Side-chain edits in a nanobody against ribosomal protein bS6

A glutamate on one strand of the bacterial small ribosomal subunit protein bS6 forms hydrogen bonds with a stretch of backbone in the starting nanobody. Beside it lies a largely nonpolar sheet surface, bordered by loops and other acidic residues. All structures and binding outcomes described here come from computation, not experiment.

Target sequence: MRNYEIMFIVRPTLGEDEVKKVVKDFSDIITKNGGKVTKEENMGQRELAYEIKDFKSGYYFVFEVEAKDNKAIKEFDRLALINNDIVRHLITKVEE

Starting nanobody: EVQLVESGGGLVQAGGSLRLSCVASGIDISNLYMAWYRQPPGNERDWVATILRRGAGYADSVKGRFTVSRDNAKNTLYLQMNSLEPEDTATYYCWDFNNNIWGQGTLVTVSS

Structure prediction before any mutation:
């Protein structure tokens, strides 16, 4: 069993319902691909360390993910890279 | 008052190693999201590595050479830098993402 933590940033110009849909869609990507989101953390709107795609802030979320392989993580990564609502994302693997 | 103080920088030959430390005071770092950034001379700060609660991620340029870790007993974040290259020359900064607090930086100079 593998454990991951995923931090991702949703662009700040979205309304509350749009943000919730993005978060839900990316949660569903994990579960559809054999992963389990064991914890979801909404960190709120925060400044970026530096400006990305002309944004100085964004809505930060962290998923804790449990999976038997990397299928869910690879699909999350692929879709996050092409989604205009995701400012940045970071996938980390928990090493034991 | 929360403070982050980096140390361990210095002059090192290419191929060498350094370990940077970031000692925190006024806050327990054990569950914080923290990062290392670096600012090469005359350039913007670049992301180096991030540690979440347990997982770590790295910029492509340092992957396999640098390791971020923390020692909760010492309330300290580390950056182990191996196989250093002249391009790694920069002031290295520790960042507490949760509180948006930066350290003062520590200079690393890698000579050929």
């Amino acid at each position: 069993m593998r454990n991951y933590e995923i931090m991702f940033i949703v662009r700040p110009t979205l309304g509350e319902d749009e943000v919730k849909k993005v978060v839900k869609d990316f949660s569903d990507i994990i579960t559809k691909n054999g992963g389990k989101v064991t914890k979801e953390e909404n960190m709120g709107q925060r400044e970026l360390a530096y400006e990305i795609k002309d944004f100085k802030s964004g809505y930060y979320f962290v998923f804790e993910v449990e999976a038997k392989d990397n299928k869910a993580i690879k699909e999350f990564d692929r879709l996050a890279l092409i989604n205009n609502d995701i400012v940045r994302h970071l996938i980390t693997k928990v090493e034991e | 008052e929360v403070q982050l103080v980096e140390s361990g920088g210095g002059l090192v030959q290419a191929g060498g190693s350094l370990r940077l430390s970031c000692v925190a005071s006024g806050i327990d770092i054990s569950n914080l999201y923290m990062a290392w950034y670096r600012q090469p001379p005359g350039n913007e700060r670049d992301w180096v590595a991030t540690i979440l609660r347990r997982g770590a991620g790295y910029a492509d340029s340092v992957k396999g050479r640098f390791t971020v870790s923390r020692d909760n007993a010492k309330n300290t974040l580390y950056l182990q830098m191996n196989s250093l290259e002249p391009e790694d020359t920069a002031t290295y900064y520790c960042w507490d993402f949760n509180n948006n607090i930066w350290g003062q930086g520590t200079l690393v100079t890698v000579s050929s």

Numbering is sequential along each chain and follows no antibody scheme. The glutamate is target E5, and its partners are R53, R54 and G55 in the binder's CDR2. Binder Y33, T50, L52 and F97 cover the sheet around target M7 and L90, while binder Y37, W95 and W102 meet the target loop at A49. Each step edits the working design, the best so far, and is compared with it.

Step 1 combines Y33F in CDR1 with L52M and R53P in CDR2. Y33 touches target M7, M43 and V62 and hydrogen-bonds to E41, and L52 lies against target E5, M7 and T92. R53 bonds to target E5 through its backbone and forms salt bridges with E41 and E64, close to the like-charged K39. The predicted effect is strongly negative, and the model cannot place the binder reliably. Phenylalanine lacks the hydroxyl and proline the backbone NH, so lost hydrogen bonds may contribute, but no single edit can be blamed.

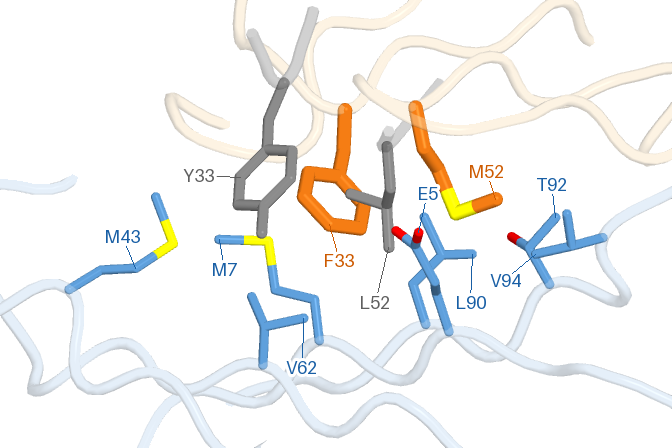
Y33F and L52M near target E5, M7, M43 and T92, with old side chains gray, new ones orange and target residues blue. Dashes in these pictures mark polar contacts in a single prediction; the discussion ignores those that don't recur across predictions.

Step 2 makes G55T in CDR2, where the glycine backbone bonds to target E5. Predicted affinity decreases sharply, and no dependable complex emerges. The loop probably needs the tight approach or unusual backbone angles that glycine allows.

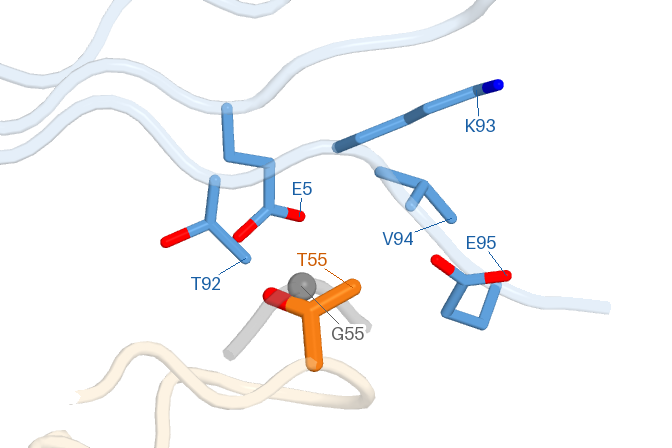
G55T beside target E5, T92, K93 and V94.

Step 3 tests Y33W, enlarging the ring that covers target M7, M43 and V62 and bonds to E41. The variant scores below the working design. Tryptophan keeps those nonpolar partners but drops the hydrogen bond. Binder L52 also loses target M7, and binder F97 loses M7 and M43, suggesting that the larger ring crowds its neighbours.

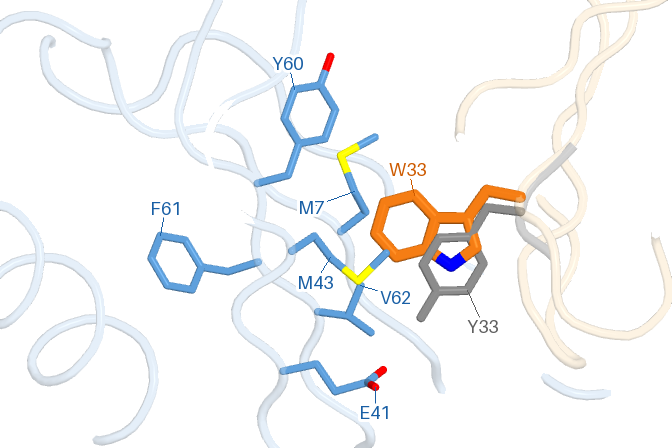
Y33W among target M7, E41, M43 and V62.

In step 4, L52N replaces the leucine resting against target E5, M7 and T92. The edit is predicted to impair binding severely and leaves the binder's position uncertain. A polar amide is probably a poor cover for the target methionine.

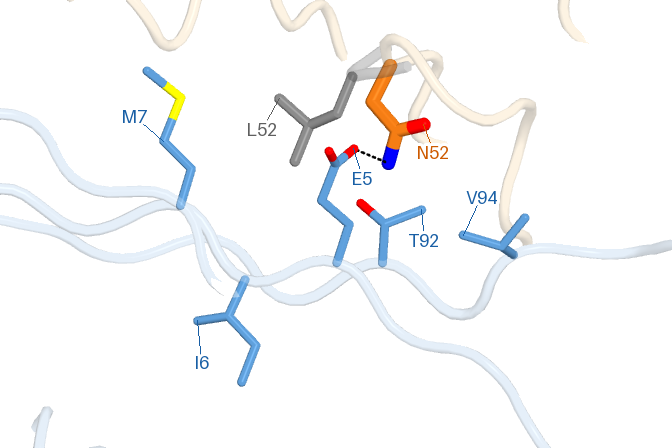
L52N next to target E5, M7 and T92.

Step 5 introduces G57P at a CDR2 glycine that only grazes target L90 and T92. Predicted affinity is essentially unchanged, and the edit is not kept. Proline sits against both residues, binder R54 gains contact with target E5 and a salt bridge to E64, and binder W95 reaches target L48. However, binder T50 loses target L90 and binder L52 loses T92, so gains and losses may cancel.

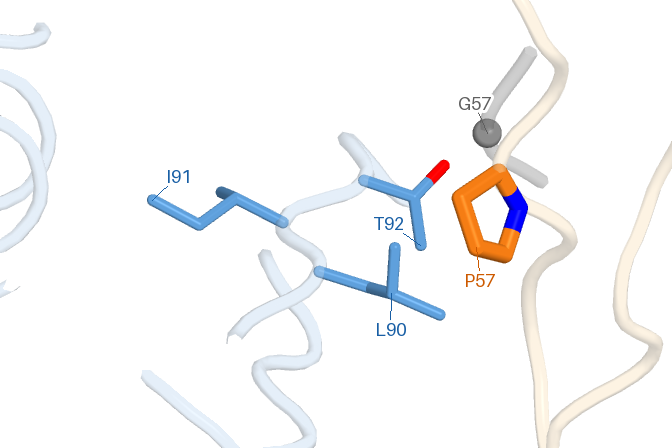
G57P over target L90, I91 and T92.

Step 6 joins Y33R, A56V and F97A. Y33 covers target M7, M43 and V62 and bonds to E41, A56 in CDR2 skims target T92 and K93, and F97 in CDR3 touches target M7, M43, R46 and Y60. By the model, this variant is far less likely to bind, and it has no credible placement. Stripping both aromatic rings from the nonpolar patch is a plausible cause, although the edits are not separated.

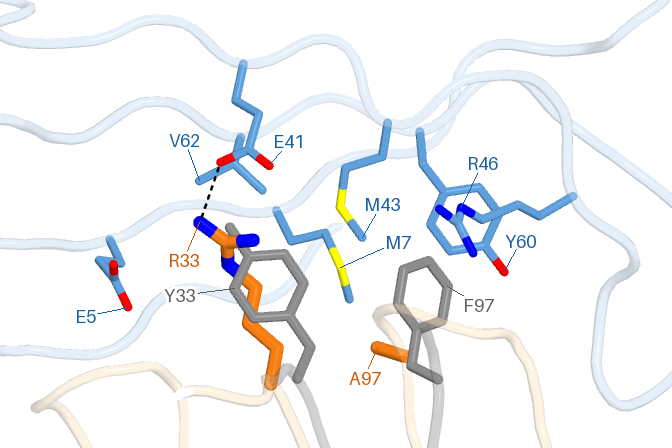
Y33R and F97A around target M7, E41, M43 and Y60.

Step 7, L52V, shortens the side chain that meets target E5, M7 and T92. The predicted effect is negative. Valine retains E5 and T92 but not M7, and the binder shifts. Binder Y33 loses target M43 and its bond to E41, and binder Y37 loses target A49. New contacts from binder T50 to target T92 and from binder R54 to target E5 and E64 evidently do not compensate for the poorer fit.

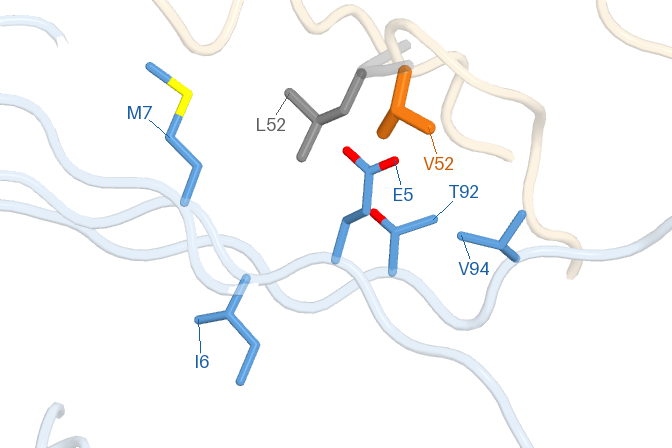
L52V with target E5, M7 and T92.

Step 8 makes N100Y in CDR3, where the asparagine hydrogen-bonds to target E47. The variant scores far below the working design, with no trustworthy binding geometry. There may be too little room for a ring at this edge of the site.

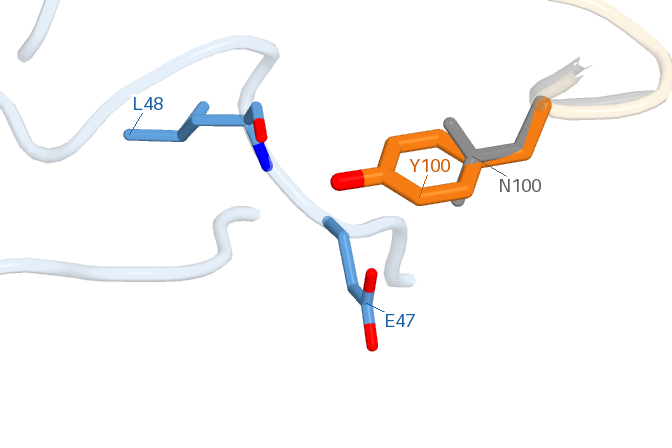
N100Y near target E47 and L48, with the variant overlaid on the earlier design's pose.

Step 9 places G57R at the glycine lying just off target L90 and T92. Predicted affinity falls steeply, and the model finds no convincing arrangement. Since compact proline is tolerated here, the likely difficulty is fitting a long, charged side chain against this part of the sheet.

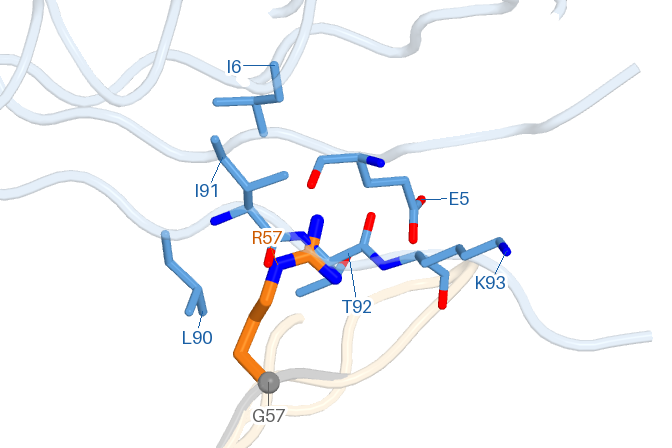
G57R by target L90, I91 and T92, with the variant superposed on the earlier design's pose.

Step 10 exchanges the leucine over target E5, M7 and T92 for its isomer, L52I. The predicted effect is strongly negative, and the complex is poorly defined. Size and hydrophobicity hardly change, which points to shape: isoleucine, like valine, branches next to the backbone. The contacts do not explain why it fares worse than valine.

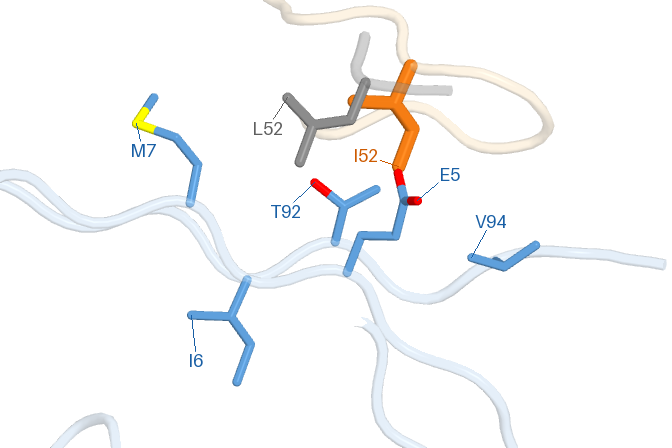
L52I against target E5, M7 and T92.

Step 11 tests T50N at the CDR2 threonine touching target L90. The edit is predicted to impair binding greatly, and no reliable docking results. Asparagine lacks threonine's methyl group and presumably suits the leucine surface less well.

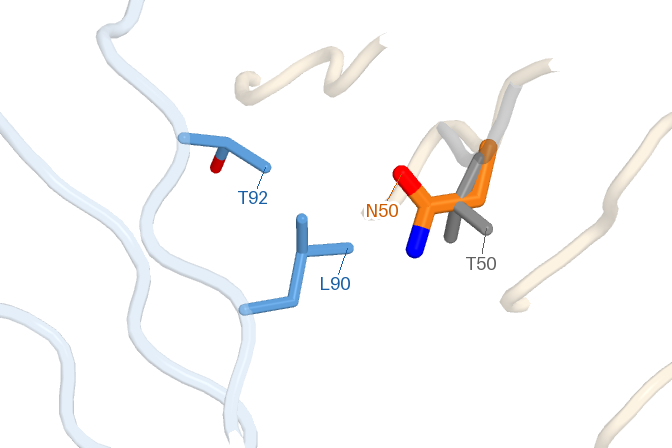
T50N near target L90 and T92, with the variant laid over the earlier design's pose.

In step 12, N100G removes the side chain that hydrogen-bonds to target E47. Predicted affinity increases, and the variant becomes the working design. Glycine makes only glancing contact with E47, while binder W95 gains target L48 and binder F97 loses target M43. The hydrogen bond appears dispensable. Together with the tyrosine result, this suggests that CDR3 settles better with little bulk or more backbone freedom here.

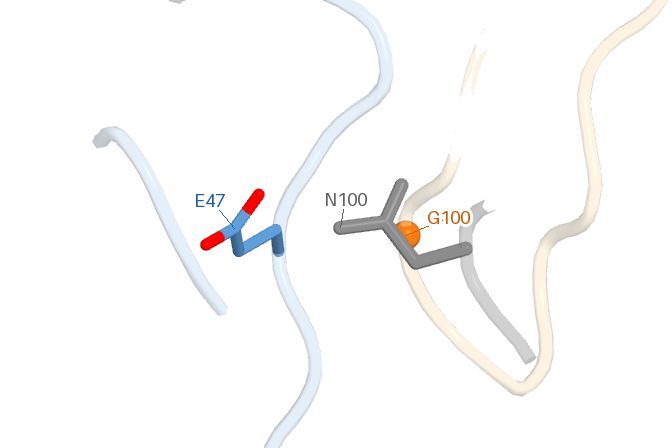
N100G beside target E47.

Step 13 combines D28S, N31S and R53H. D28 and N31 in CDR1 have no lasting target contact. R53 bonds to target E5 through its backbone and now forms a salt bridge with E41 alone, still near K39. The variant scores above the working design, and all three edits are carried forward. The serines stay clear of the target. Histidine keeps the backbone bond but has neither the salt bridge nor the close like charge, and binder R54 gains a salt bridge to target E96. Relief of repulsion may help, but the credit cannot be assigned to one edit.

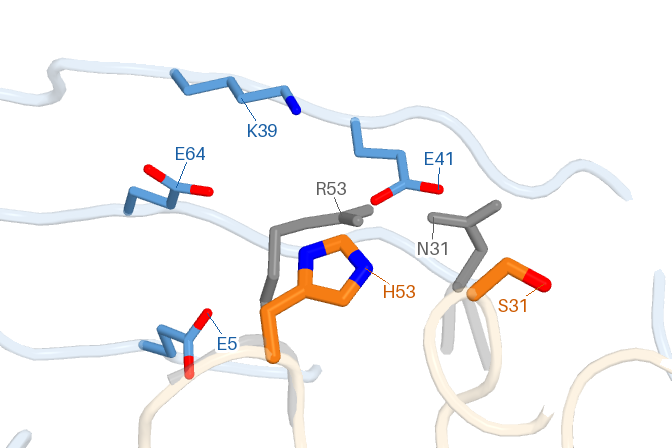
R53H and N31S, shown with target E5, K39, E41 and E64.

Step 14 makes H53K, at a residue engaging target E5 through its backbone. The predicted effect is about neutral, so histidine stays. Lysine keeps that bond and forms no salt bridge, which suggests that the main chain matters more here than a positive charge.

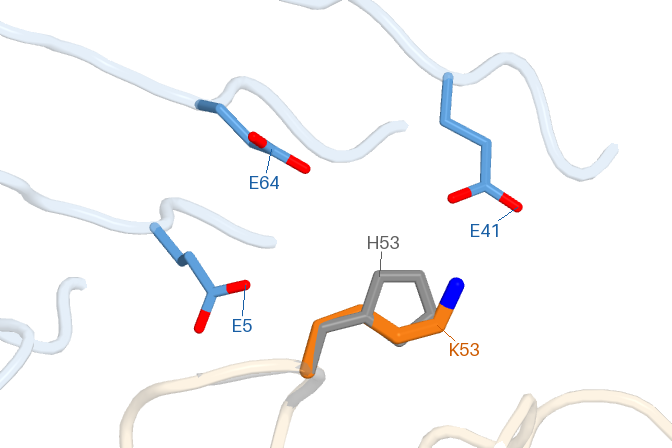
H53K near target E5, E41 and E64.

Step 15 tries L52F at the leucine contacting target E5, M7 and T92. The model rates this variant less likely to bind. Phenylalanine keeps those partners and adds target L90, while binder R54 reaches target N3. The added contacts do not explain the decline, though it is consistent with a space that fits leucine's shape closely.

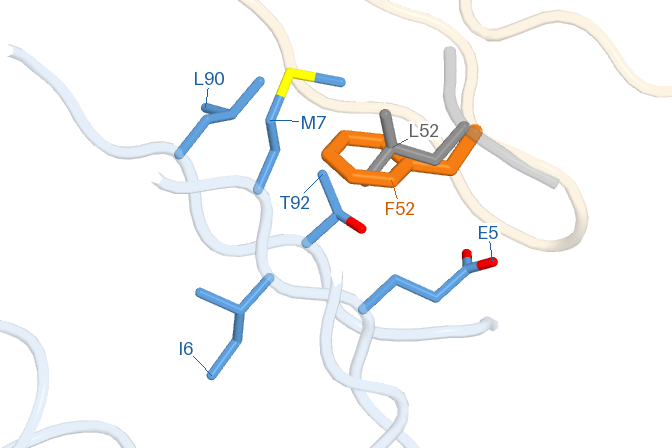
L52F among target E5, M7, L90 and T92.

Step 16 introduces G55L at the glycine whose backbone bonds to target E5. Predicted affinity decreases greatly, and the binder's placement becomes unreliable. Leucine branches farther out than threonine yet fares similarly, so the problem is probably having a side chain here at all.

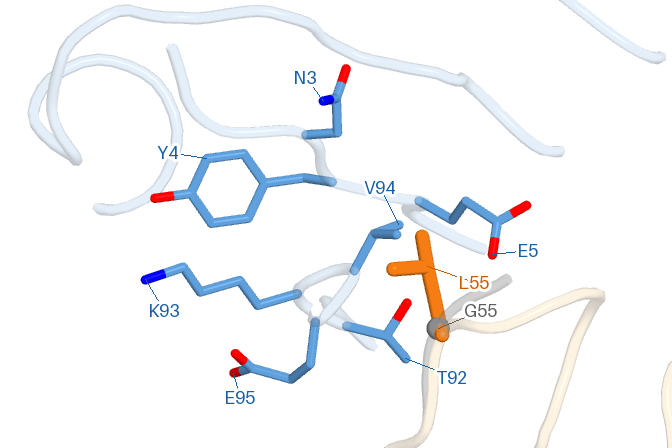
G55L near target E5, T92, K93 and V94, with the variant overlaid on the earlier design's pose.

Step 17 makes A56Y, where alanine lightly brushes target T92 and K93. The edit is predicted to improve binding and joins the working design. Y56 forms a backbone-to-backbone hydrogen bond with K93. Binder F97 gains target L90 and binder W102 bonds to the backbone of target A49, while the links from binder R54 to target E96 and from binder W95 to target E47 disappear. Tyrosine favors extended conformations and may help align CDR2 with the target strand.

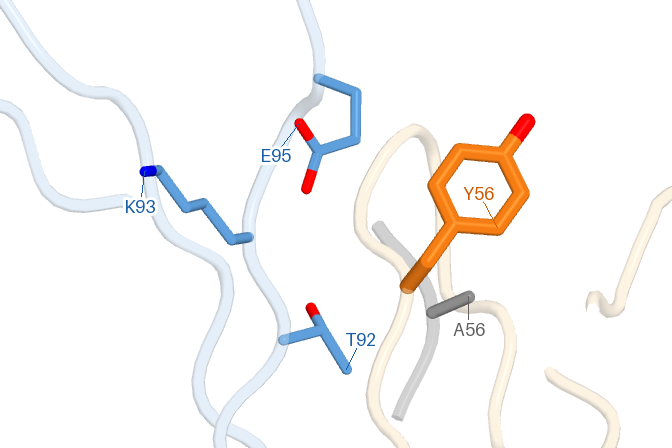
A56Y alongside target T92, K93 and E95.

Step 18 combines G55E, F97M and G100A. G55 bonds to target E5, F97 now touches target M7, Y60 and L90, and G100 sits at the fringe of target E47. The variant scores far below the working design and yields no well-defined complex. G55E is a suspect, given the other substitutions there and the nearby acidic E5, but the lost ring or added methyl group could also contribute.

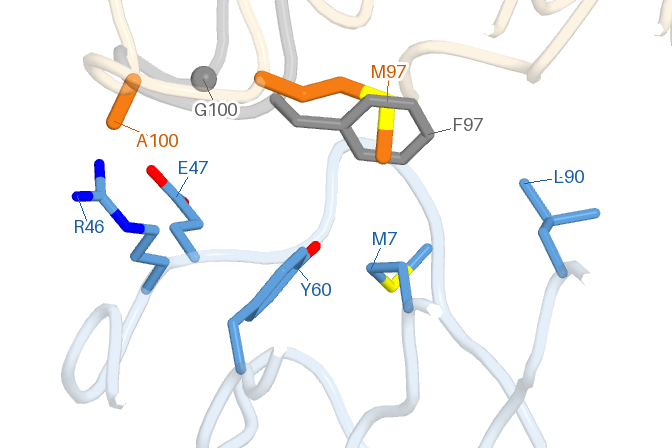
F97M and G100A with target M7, E47, Y60 and L90.

The best design overall is the one from step 17, carrying D28S, N31S, R53H, A56Y and N100G. Its predicted binding is far better than that of the start, and its interface is modelled with confidence.

Final nanobody: EVQLVESGGGLVQAGGSLRLSCVASGISISSLYMAWYRQPPGNERDWVATILHRGYGYADSVKGRFTVSRDNAKNTLYLQMNSLEPEDTATYYCWDFNNGIWGQGTLVTVSS

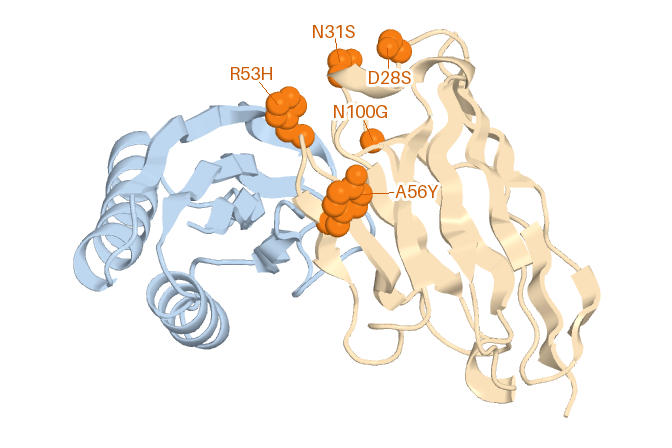
The whole final complex, with the target pale blue, the binder pale orange and side chains that differ from the start as orange spheres.

For this target, the predictions favor a CDR2 whose backbone meets target E5 through binder positions 53 to 55 and target K93 through position 56. That means glycine at 55 and tyrosine over alanine at 56, while histidine and lysine serve about equally at 53. On the sheet around target M7 and L90, they favor closely fitted side chains: binder Y33 with its hydrogen bond to target E41, threonine at 50, and leucine at 52 over smaller, larger, polar or differently branched residues. Binder F97 covers this patch too, and W47, Y37, W95 and W102 add aromatic contacts with target L90 and the A49 loop, although none of these is tested alone.

The predictions also favor glycine at binder position 100 and glycine or proline at 57. They argue against side chains at 55, tryptophan at 33, asparagine at 50, arginine at 57 and tyrosine at 100. Shape and backbone pairing appear to count for more here than added contacts or salt bridges.